Side-chain replacements in a nanobody against ribosomal protein uL23

The site on large ribosomal subunit protein uL23 from Phycisphaeraceae poses a mixed chemical problem. Nonpolar side chains on two helices and a strand lie among charged residues and a C-terminal loop with accessible backbone groups. A binder has to cover the greasy parts without depriving polar atoms of partners. All structures and binding changes described here come from a prediction model, with nothing measured at the bench.

Target sequence: MLDATQIIKRPIITEKTTWEAGSRNRYAFEIHKDATKPQVAASIAKLYGVRVESVATMNRKGEAKRNRYGTTTTPTVKRAIVQLHAEDSIDLY

Starting nanobody: QVQLVETGGGLVQPGGSLRLSCTASGFISRSNPMTWYRQAPGKQRELVAVINKNGDYTNYTDSVRGRFTISRDNTKNMVYLQMNSLKPEDTAVYYCNVFGYESWGQGTQVTVSS

Predicted complex (target, then binder):
Amino acid sequence: MLDATQIIKRPIITEKTTWEAGSRNRYAFEIHKDATKPQVAASIAKLYGVRVESVATMNRKGEAKRNRYGTTTTPTVKRAIVQLHAEDSIDLY
Amino acid sequence: QVQLVETGGGLVQPGGSLRLSCTASGFISRSNPMTWYRQAPGKQRELVAVINKNGDYTNYTDSVRGRFTISRDNTKNMVYLQMNSLKPEDTAVYYCNVFGYESWGQGTQVTVSS
């Protein structure tokens, strides 16, 4: 089983994700490509000490890059959107 | 931004011990997991240890498990790394940080050599 620090790589901090954290108690994280929703929930609970209501995961498609040997694609990055219980929060900002 | 000041490094013989300290300014450090990383010359920075905000979850990279202990004192904004049974391969600059953050302090050099 992957450890929590291998499941959760880093928070994704942008103007949009900051707004969603403050407005909807939803937090975005980059996660391991093989991470499952239950693994993400457990890992966030361990790392941040919070109760997780739900997790949505998505893959961010890699971009094609052209070079003199042909086209390459950057790695796919997996994301999770984590919804916390109303009584809990994560202070990332 | 988070300001991070690492201290406690030095030169020590194999088998020796050191205790690193990290002063991490601001509310963010108290409310988030804290980490120790290390970087040897020419190598990538690697995670060494993690502790969550309450101290009830810790974990370590395999190469230091059983020898290093991470701890924190939130009333003093301090994070510690107790390093025992030091080996030459532990030689590196050690950094503390908030988990997942990319801003780094200057670090503290640990050198394990006879």

Numbering runs sequentially along each chain, not by an antibody scheme. Residues belong to the nanobody unless marked as the target's. Each mutant is built on and compared with the current lead, initially the starting nanobody.

Mutant 1. In CDR1, Phe27 to Arg and Ile28 to Leu replace residues resting on target Asp91 and Tyr93, respectively. Glu102 to Asp changes a CDR3 position with no steady contact. Predicted affinity is higher, and all three are carried forward. Arg27 forms a salt bridge with target Asp91 and a hydrogen bond to the target Tyr93 backbone, while Leu28 covers target Leu92 and Tyr93. Ser31 and Tyr101 also gain contacts. Charge pairing and broader nonpolar cover could both contribute.

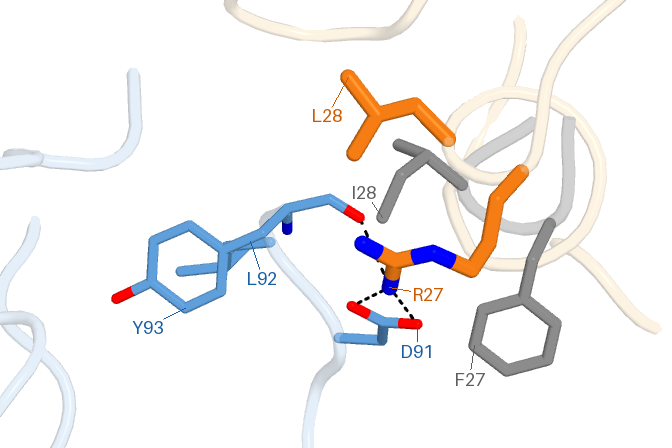
Ile28 to Leu and Phe27 to Arg near target Asp91, Leu92 and Tyr93, with old side chains gray, new ones orange and target residues blue. The close-ups each come from a single predicted structure, whose polar contacts are dashed; the description keeps to bonds found in a majority of the models.

Mutant 2. Arg27 to Ile and Leu28 to Gln alter those same contacts, and Pro33 to Lys replaces a CDR1 ring lying against target Leu47 and Tyr48. The set is predicted to impair binding severely. No reliable complex emerges, so explanations are tentative: the salt bridge is impossible, and lysine would bring charge to a largely nonpolar patch.

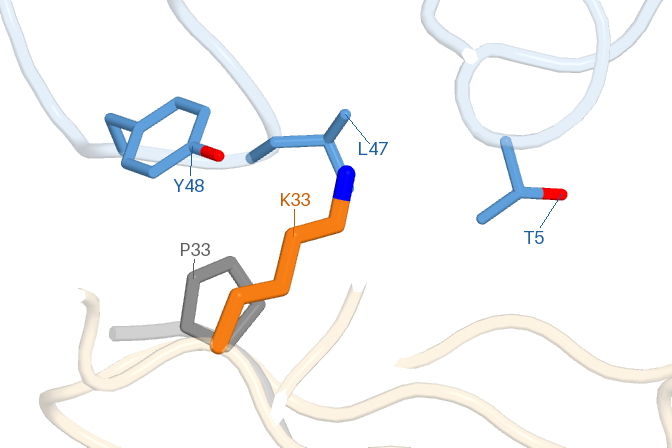
Pro33 to Lys with target Thr5, Leu47 and Tyr48.

Mutant 3. Asn32 to Leu removes a CDR1 amide that hydrogen-bonds to the target Asp91 backbone. Tyr101 to Phe alters a CDR3 residue that touches target Pro11 and Ile13 and bonds to the target Leu92 backbone. The calculation favors the pair, which joins the current lead. Leu32 packs against target Tyr48, and Phe101 retains target Pro11. Both hydrogen bonds disappear, as do Ser31's steady contacts, suggesting that nonpolar packing here more than repays the loss.

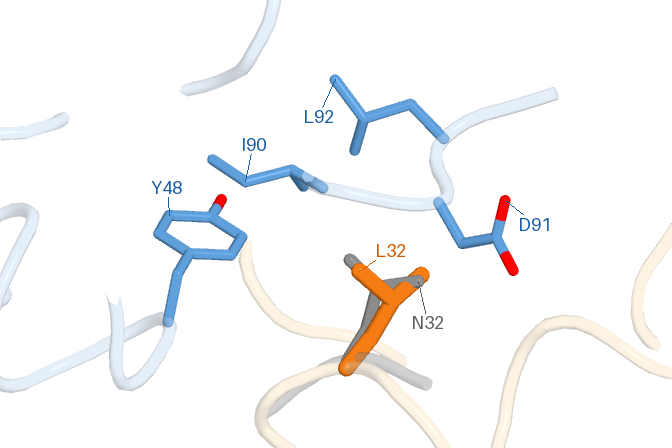
Asn32 to Leu among target Tyr48, Ile90, Asp91 and Leu92.

Mutant 4. Ser31 to Asn changes a CDR1 residue that only grazes target Asp91, and Asp56 to Thr a CDR2 residue with no steady contact. Predicted affinity is essentially unchanged, so the current lead stays. Neither new side chain engages the target, which fits the neutral result, although Arg27 stops packing on target Tyr93.

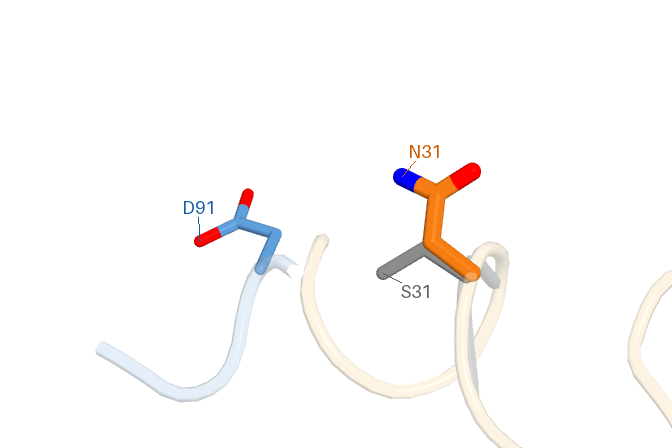
Ser31 to Asn beside target Asp91.

Mutant 5. Three aromatics change: Tyr57 to Pro in CDR2, and Phe99 to Ile and Phe101 to Ser in CDR3. Tyr57 bonds to target Asp3 and leans on target Lys46 and Leu47. Phe99 contacts target Thr5, Ile8 and Leu47, and Phe101 target Pro11. Predicted affinity is much lower. The model finds no dependable arrangement, plausibly because so much packing surface goes at once.

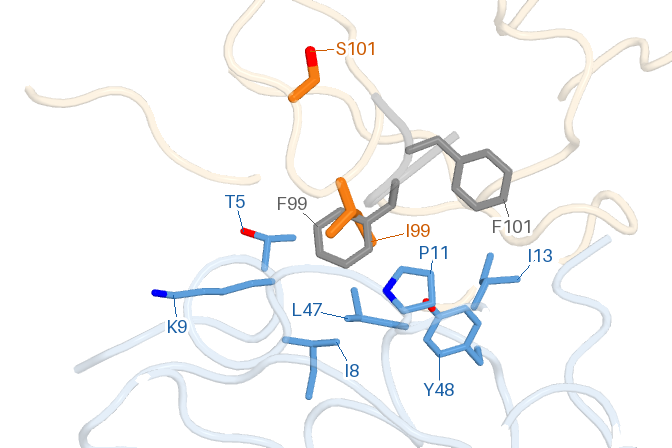
Phe99 to Ile and Phe101 to Ser near target Thr5, Ile8, Pro11 and Leu47.

Mutant 6. Lys53 to Asp reverses a CDR2 charge that skims target Tyr48 and Gly49. Phe99 to His changes the ring against target Thr5, Ile8 and Leu47. This mutant is disfavored by the calculation. Asp53 touches target Tyr48, while His99 keeps target Thr5 and bonds to the target Ile8 backbone but loses target Leu47. A polar ring may cover this patch poorly, though the charge reversal could also be responsible.

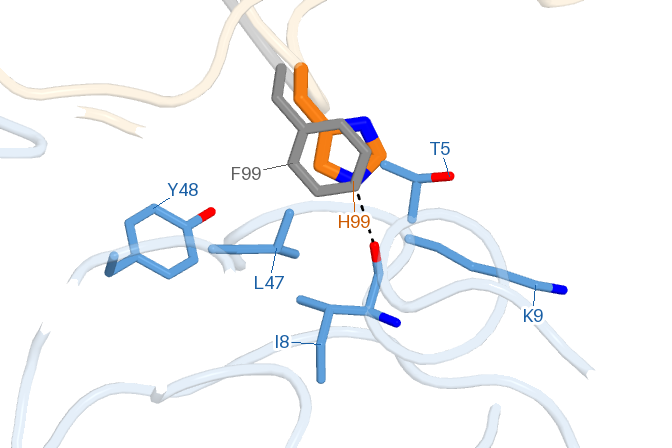
Phe99 to His with target Thr5, Ile8 and Leu47.

Mutant 7. Leu28 to Ile restores the starting residue beside target Leu92 and Tyr93. Asn52 to Met replaces a CDR2 amide that bonds to the target Lys46 backbone and contacts target Leu47. Predicted affinity falls sharply. Ile28 keeps both neighbors, whereas Met52 only brushes its two and cannot form the same hydrogen bond. That makes position 52 the likelier cause.

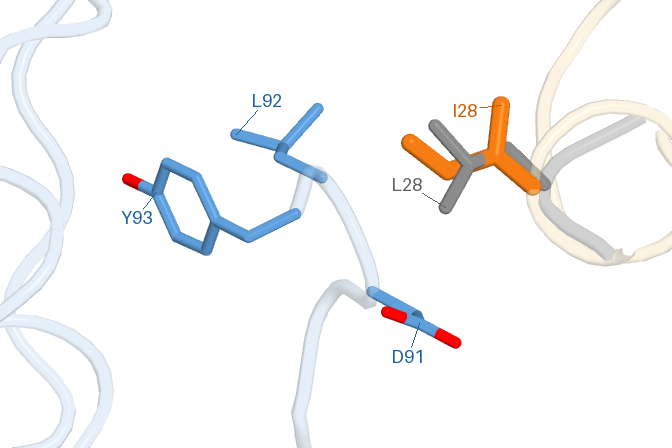
Leu28 to Ile beside target Asp91, Leu92 and Tyr93.

Mutant 8. The replacements are Arg27 to Leu, Asn52 to Leu and Phe99 to Asp. In the current lead, Arg27 packs on target Tyr93 and bonds to its backbone, Asn52 bonds to the target Lys46 backbone, and Phe99 covers target Thr5, Ile8 and Leu47. The calculation strongly disfavors the combination. Its placement is uncertain, but two hydrogen-bonding side chains are gone, and a carboxylate would be costly to bury at position 99.

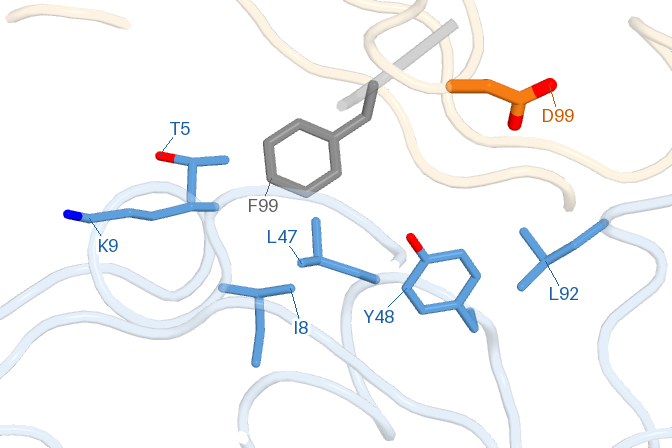
Phe99 to Asp near target Thr5, Ile8, Leu47 and Tyr48.

Mutant 9. Tyr57 to Lys replaces the ring linking target Asp3, Lys46 and Leu47. Gly100 to Ile adds a CDR3 side chain where the loop just grazes target Lys9, Arg10 and Pro11. Together they are predicted to impair binding greatly. No trustworthy pose results. Lysine may be a poor substitute for flat aromatic packing, and isoleucine may restrict the loop.

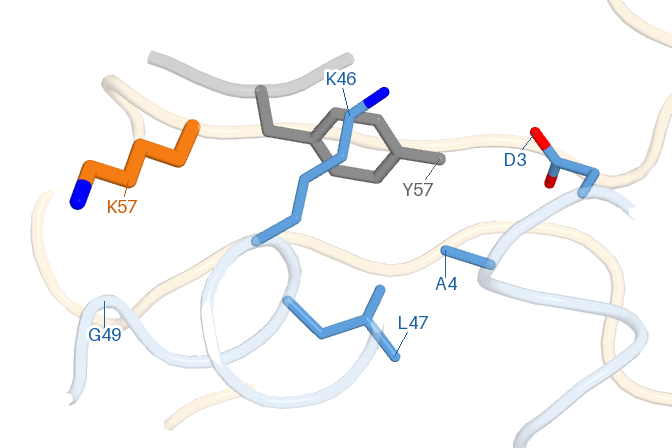
Tyr57 to Lys near target Asp3, Lys46 and Leu47.

Mutant 10. Pro33 to Tyr and Phe99 to Tyr enlarge two residues that share target Leu47; Pro33 also meets target Tyr48, and Phe99 target Thr5 and Ile8. Predicted affinity is far lower. The model cannot settle on a complex, perhaps because this patch has no room for the added bulk.

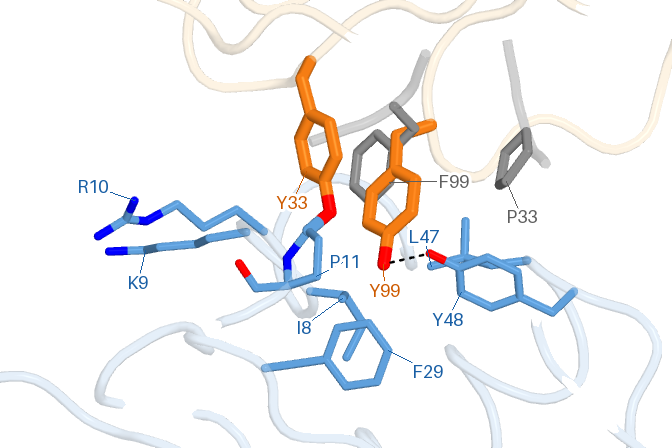
Phe99 to Tyr and Pro33 to Tyr with target Ile8, Leu47 and Tyr48.

Mutant 11. Arg27 to Leu changes a partner of target Tyr93, Val50 to Thr a CDR2 contact with target Thr5, and Gly100 to Tyr the glycine skirting target Lys9 to Pro11. The calculation disfavors this mutant by a wide margin. Leu27 loses contact, and Thr50 keeps it. Tyr100 reaches target Pro11, Ile13 and Leu92, bonding to the backbone of the last, but Phe99 leaves target Leu47 and gains target Lys9. The new ring may win its contacts by displacing its neighbor.

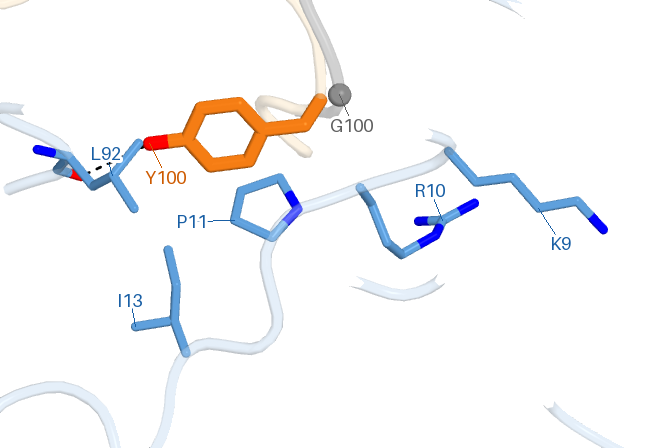
Gly100 to Tyr near target Pro11, Ile13 and Leu92.

Mutant 12. CDR1 takes Leu28 to Phe, Ser31 to Gln and Leu32 to Asn. The old residues respectively cover target Leu92 and Tyr93, graze target Asp91 and pack against target Tyr48. Predicted affinity is lower. Phe28 keeps both partners and Gln31 touches target Asp91, while Asn32 trades target Tyr48 for its former backbone hydrogen bond. Together with mutant 3, this suggests that leucine suits position 32, although neither mutant isolates it.

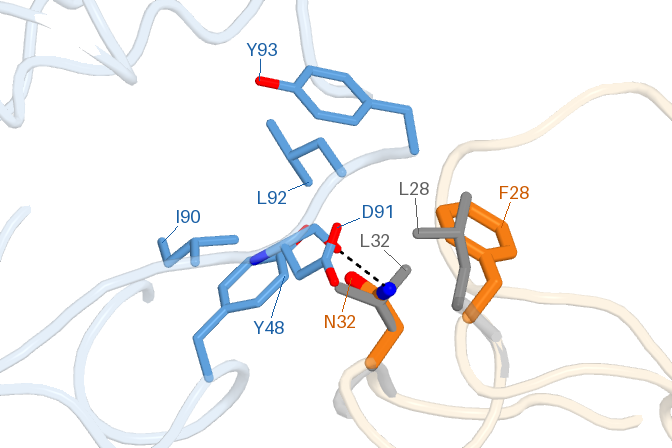
Leu32 to Asn and Leu28 to Phe with target Tyr48, Asp91, Leu92 and Tyr93.

Mutant 13. Leu28 to Trp changes the contact with target Leu92 and Tyr93, while Pro33 to Trp and Phe99 to Tyr change residues flanking target Leu47. A large loss of binding is predicted. There is no convincing pose, and crowding is again a reasonable guess.

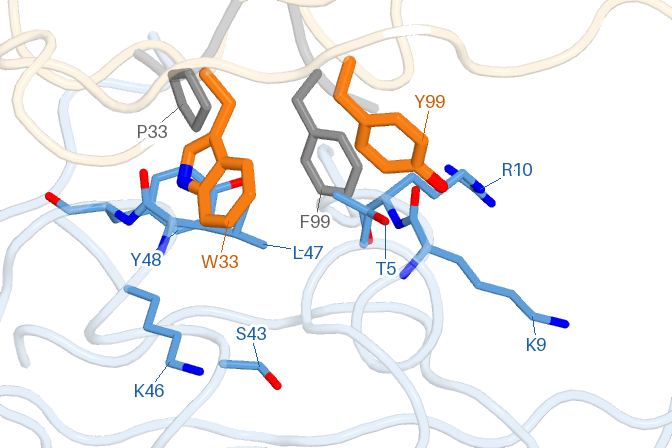
Phe99 to Tyr and Pro33 to Trp near target Thr5, Leu47 and Tyr48.

Mutant 14. Arg27 to Phe gives up the hydrogen bond to target Tyr93, Ser31 to Asn revisits the marginal contact with target Asp91, and Gly55 to Lys changes a CDR2 position without steady contact. The set is predicted to improve binding and becomes the current lead. Phe27 and Lys55 hold no steady contacts, but Asn31 bonds to the backbones of target Tyr48, Ser89 and Asp91, and Arg30 settles against target Asp91. The same asparagine found no partner in mutant 4, so its apparent value probably depends on the accompanying replacements, perhaps through a shift of CDR1.

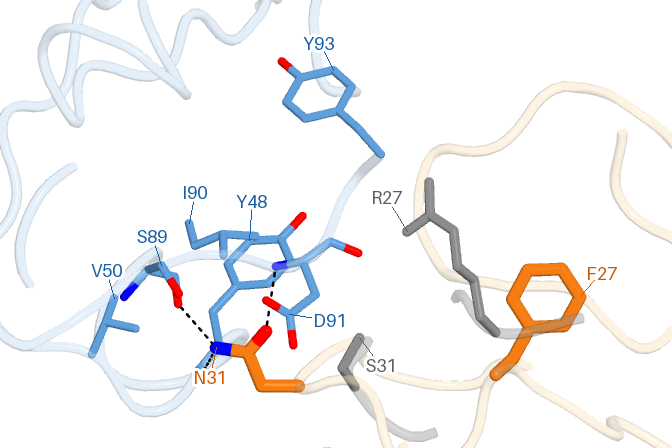
Ser31 to Asn and Arg27 to Phe with target Tyr48, Ser89, Asp91 and Tyr93.

Mutant 15. Leu32 to Ile alters a residue now contacting target Tyr48, Asp91 and Leu92. Tyr57 to His and Phe99 to Asn replace the rings at target Leu47, which also reach target Asp3 and Thr5, respectively. Predicted affinity drops steeply. No reliable binding mode appears; the smaller, more polar residues at 57 and 99 probably leave too little nonpolar cover.

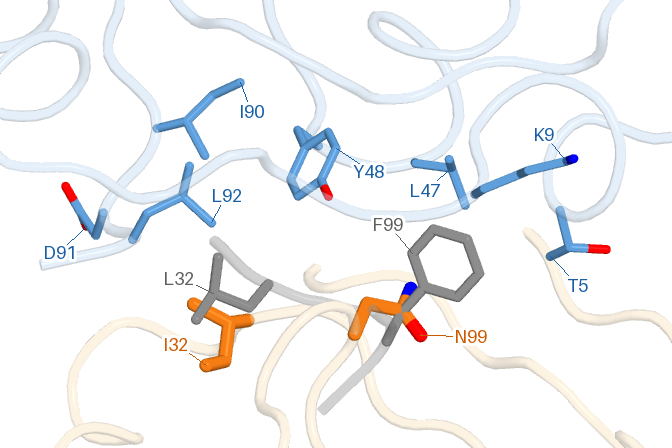
Phe99 to Asn and Leu32 to Ile near target Thr5, Leu47, Tyr48 and Leu92.

Mutant 16. Arg30 to Leu replaces a CDR1 residue that lies on target Asp91 and bonds to the target Tyr93 backbone. Phe99 to Leu and Gly100 to Glu alter the stretch facing target Thr5, Ile8, Leu47 and, loosely, Lys9 to Pro11. The calculation heavily disfavors them. Without a credible pose, the lost arginine, the lost ring and the added acid all remain possible causes.

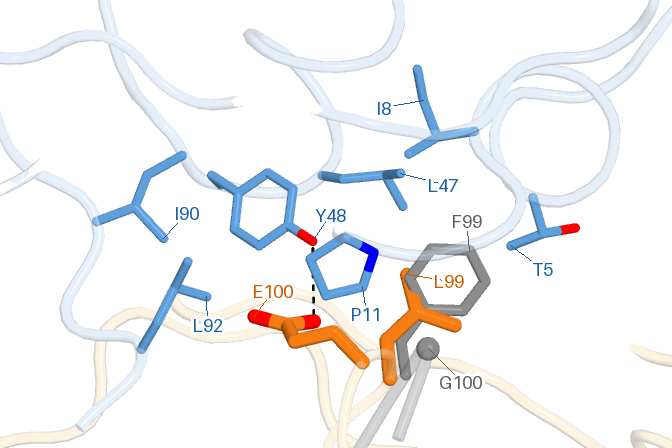
Phe99 to Leu and Gly100 to Glu near target Ile8, Pro11 and Leu47.

Mutant 17. Leu32 to His changes the contact with target Tyr48, Asp91 and Leu92. Phe99 to Tyr adds a hydroxyl by target Thr5, Ile8 and Leu47, and Gly100 to Tyr a ring by target Lys9 to Pro11. Predicted affinity is much lower. His32 bonds to the target Asp91 backbone, Tyr99 to the target Thr5 and Ile8 backbones, and Tyr100 meets target Arg10 and Pro11. However, Asn31 loses its bonds to target Tyr48 and Ser89, and Arg30 its packing on target Asp91. The new contacts seem to come at the expense of the CDR1 network.

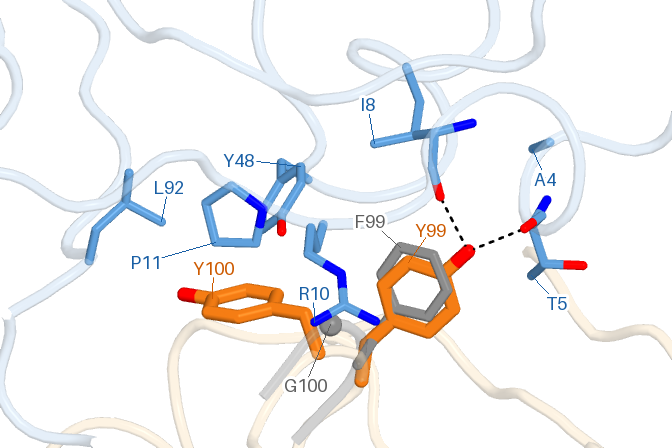
Phe99 to Tyr and Gly100 to Tyr with target Thr5, Ile8, Arg10 and Pro11.

Mutant 18. Asn31 to His replaces the amide linking target Tyr48, Ser89 and Asp91. Gly100 to Val fills out the position near target Lys9 to Pro11, and Phe101 to Leu changes a ring now on target Leu92. These are predicted to impair binding severely. His31 has no steady partner, and Leu101 makes only glancing contact. Val100 packs against target Pro11, Tyr48 and Leu92, which apparently cannot offset those losses.

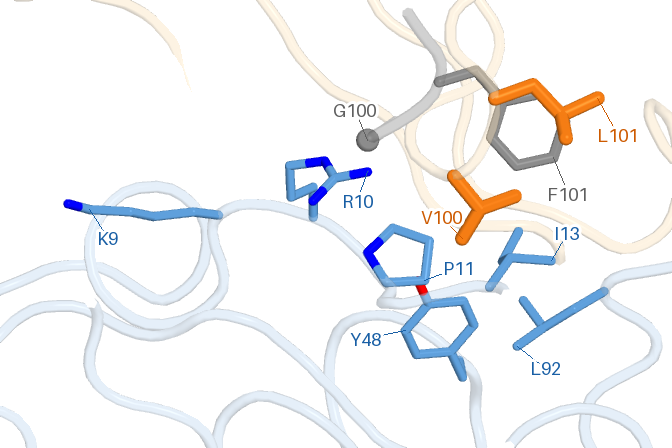
Gly100 to Val and Phe101 to Leu near target Pro11, Tyr48 and Leu92.

The best design overall is mutant 14, with a confidently modelled interface and much higher predicted affinity than the starting nanobody. It carries Leu28, Asn31, Leu32, Lys55, Phe101 and Asp102, while position 27 has returned to Phe.

Final nanobody: QVQLVETGGGLVQPGGSLRLSCTASGFLSRNLPMTWYRQAPGKQRELVAVINKNKDYTNYTDSVRGRFTISRDNTKNMVYLQMNSLKPEDTAVYYCNVFGFDSWGQGTQVTVSS

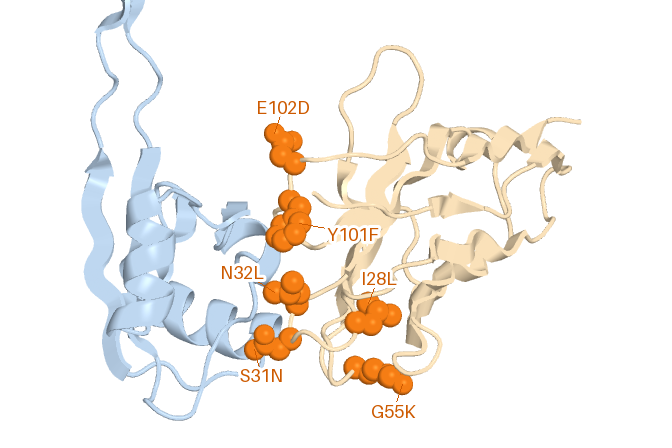
The final complex, with the target pale blue, the nanobody pale orange and side chains that differ from the start as orange spheres.

For this target, the predictions favor close nonpolar packing bordered by hydrogen bonds, many to target backbone. Every mutant combines replacements, so the preferences at single positions are inferences. The core consists of Phe99 against target Thr5, Ile8 and Leu47, compact Pro33 against target Leu47 and Tyr48, and hydrophobic Leu32 and Phe101 at target Leu92, with Leu32 also covering target Tyr48. The nanobody's own Leu47 and Val50 rest on target Thr5.

Around this core, the predictions favor an amide at 31 joining target Tyr48, Ser89 and Asp91, and arginine at 30 by target Asp91 and Tyr93. They also favor an amide at 52 for the target Lys46 backbone and tyrosine at 57, which shares target Asp3 with Asn59. The calculations argue against bulk or charge at 33, any tested substitute for Phe99 or Tyr57, nonpolar residues at 52, and a side chain at 100, where added contacts always come with losses elsewhere.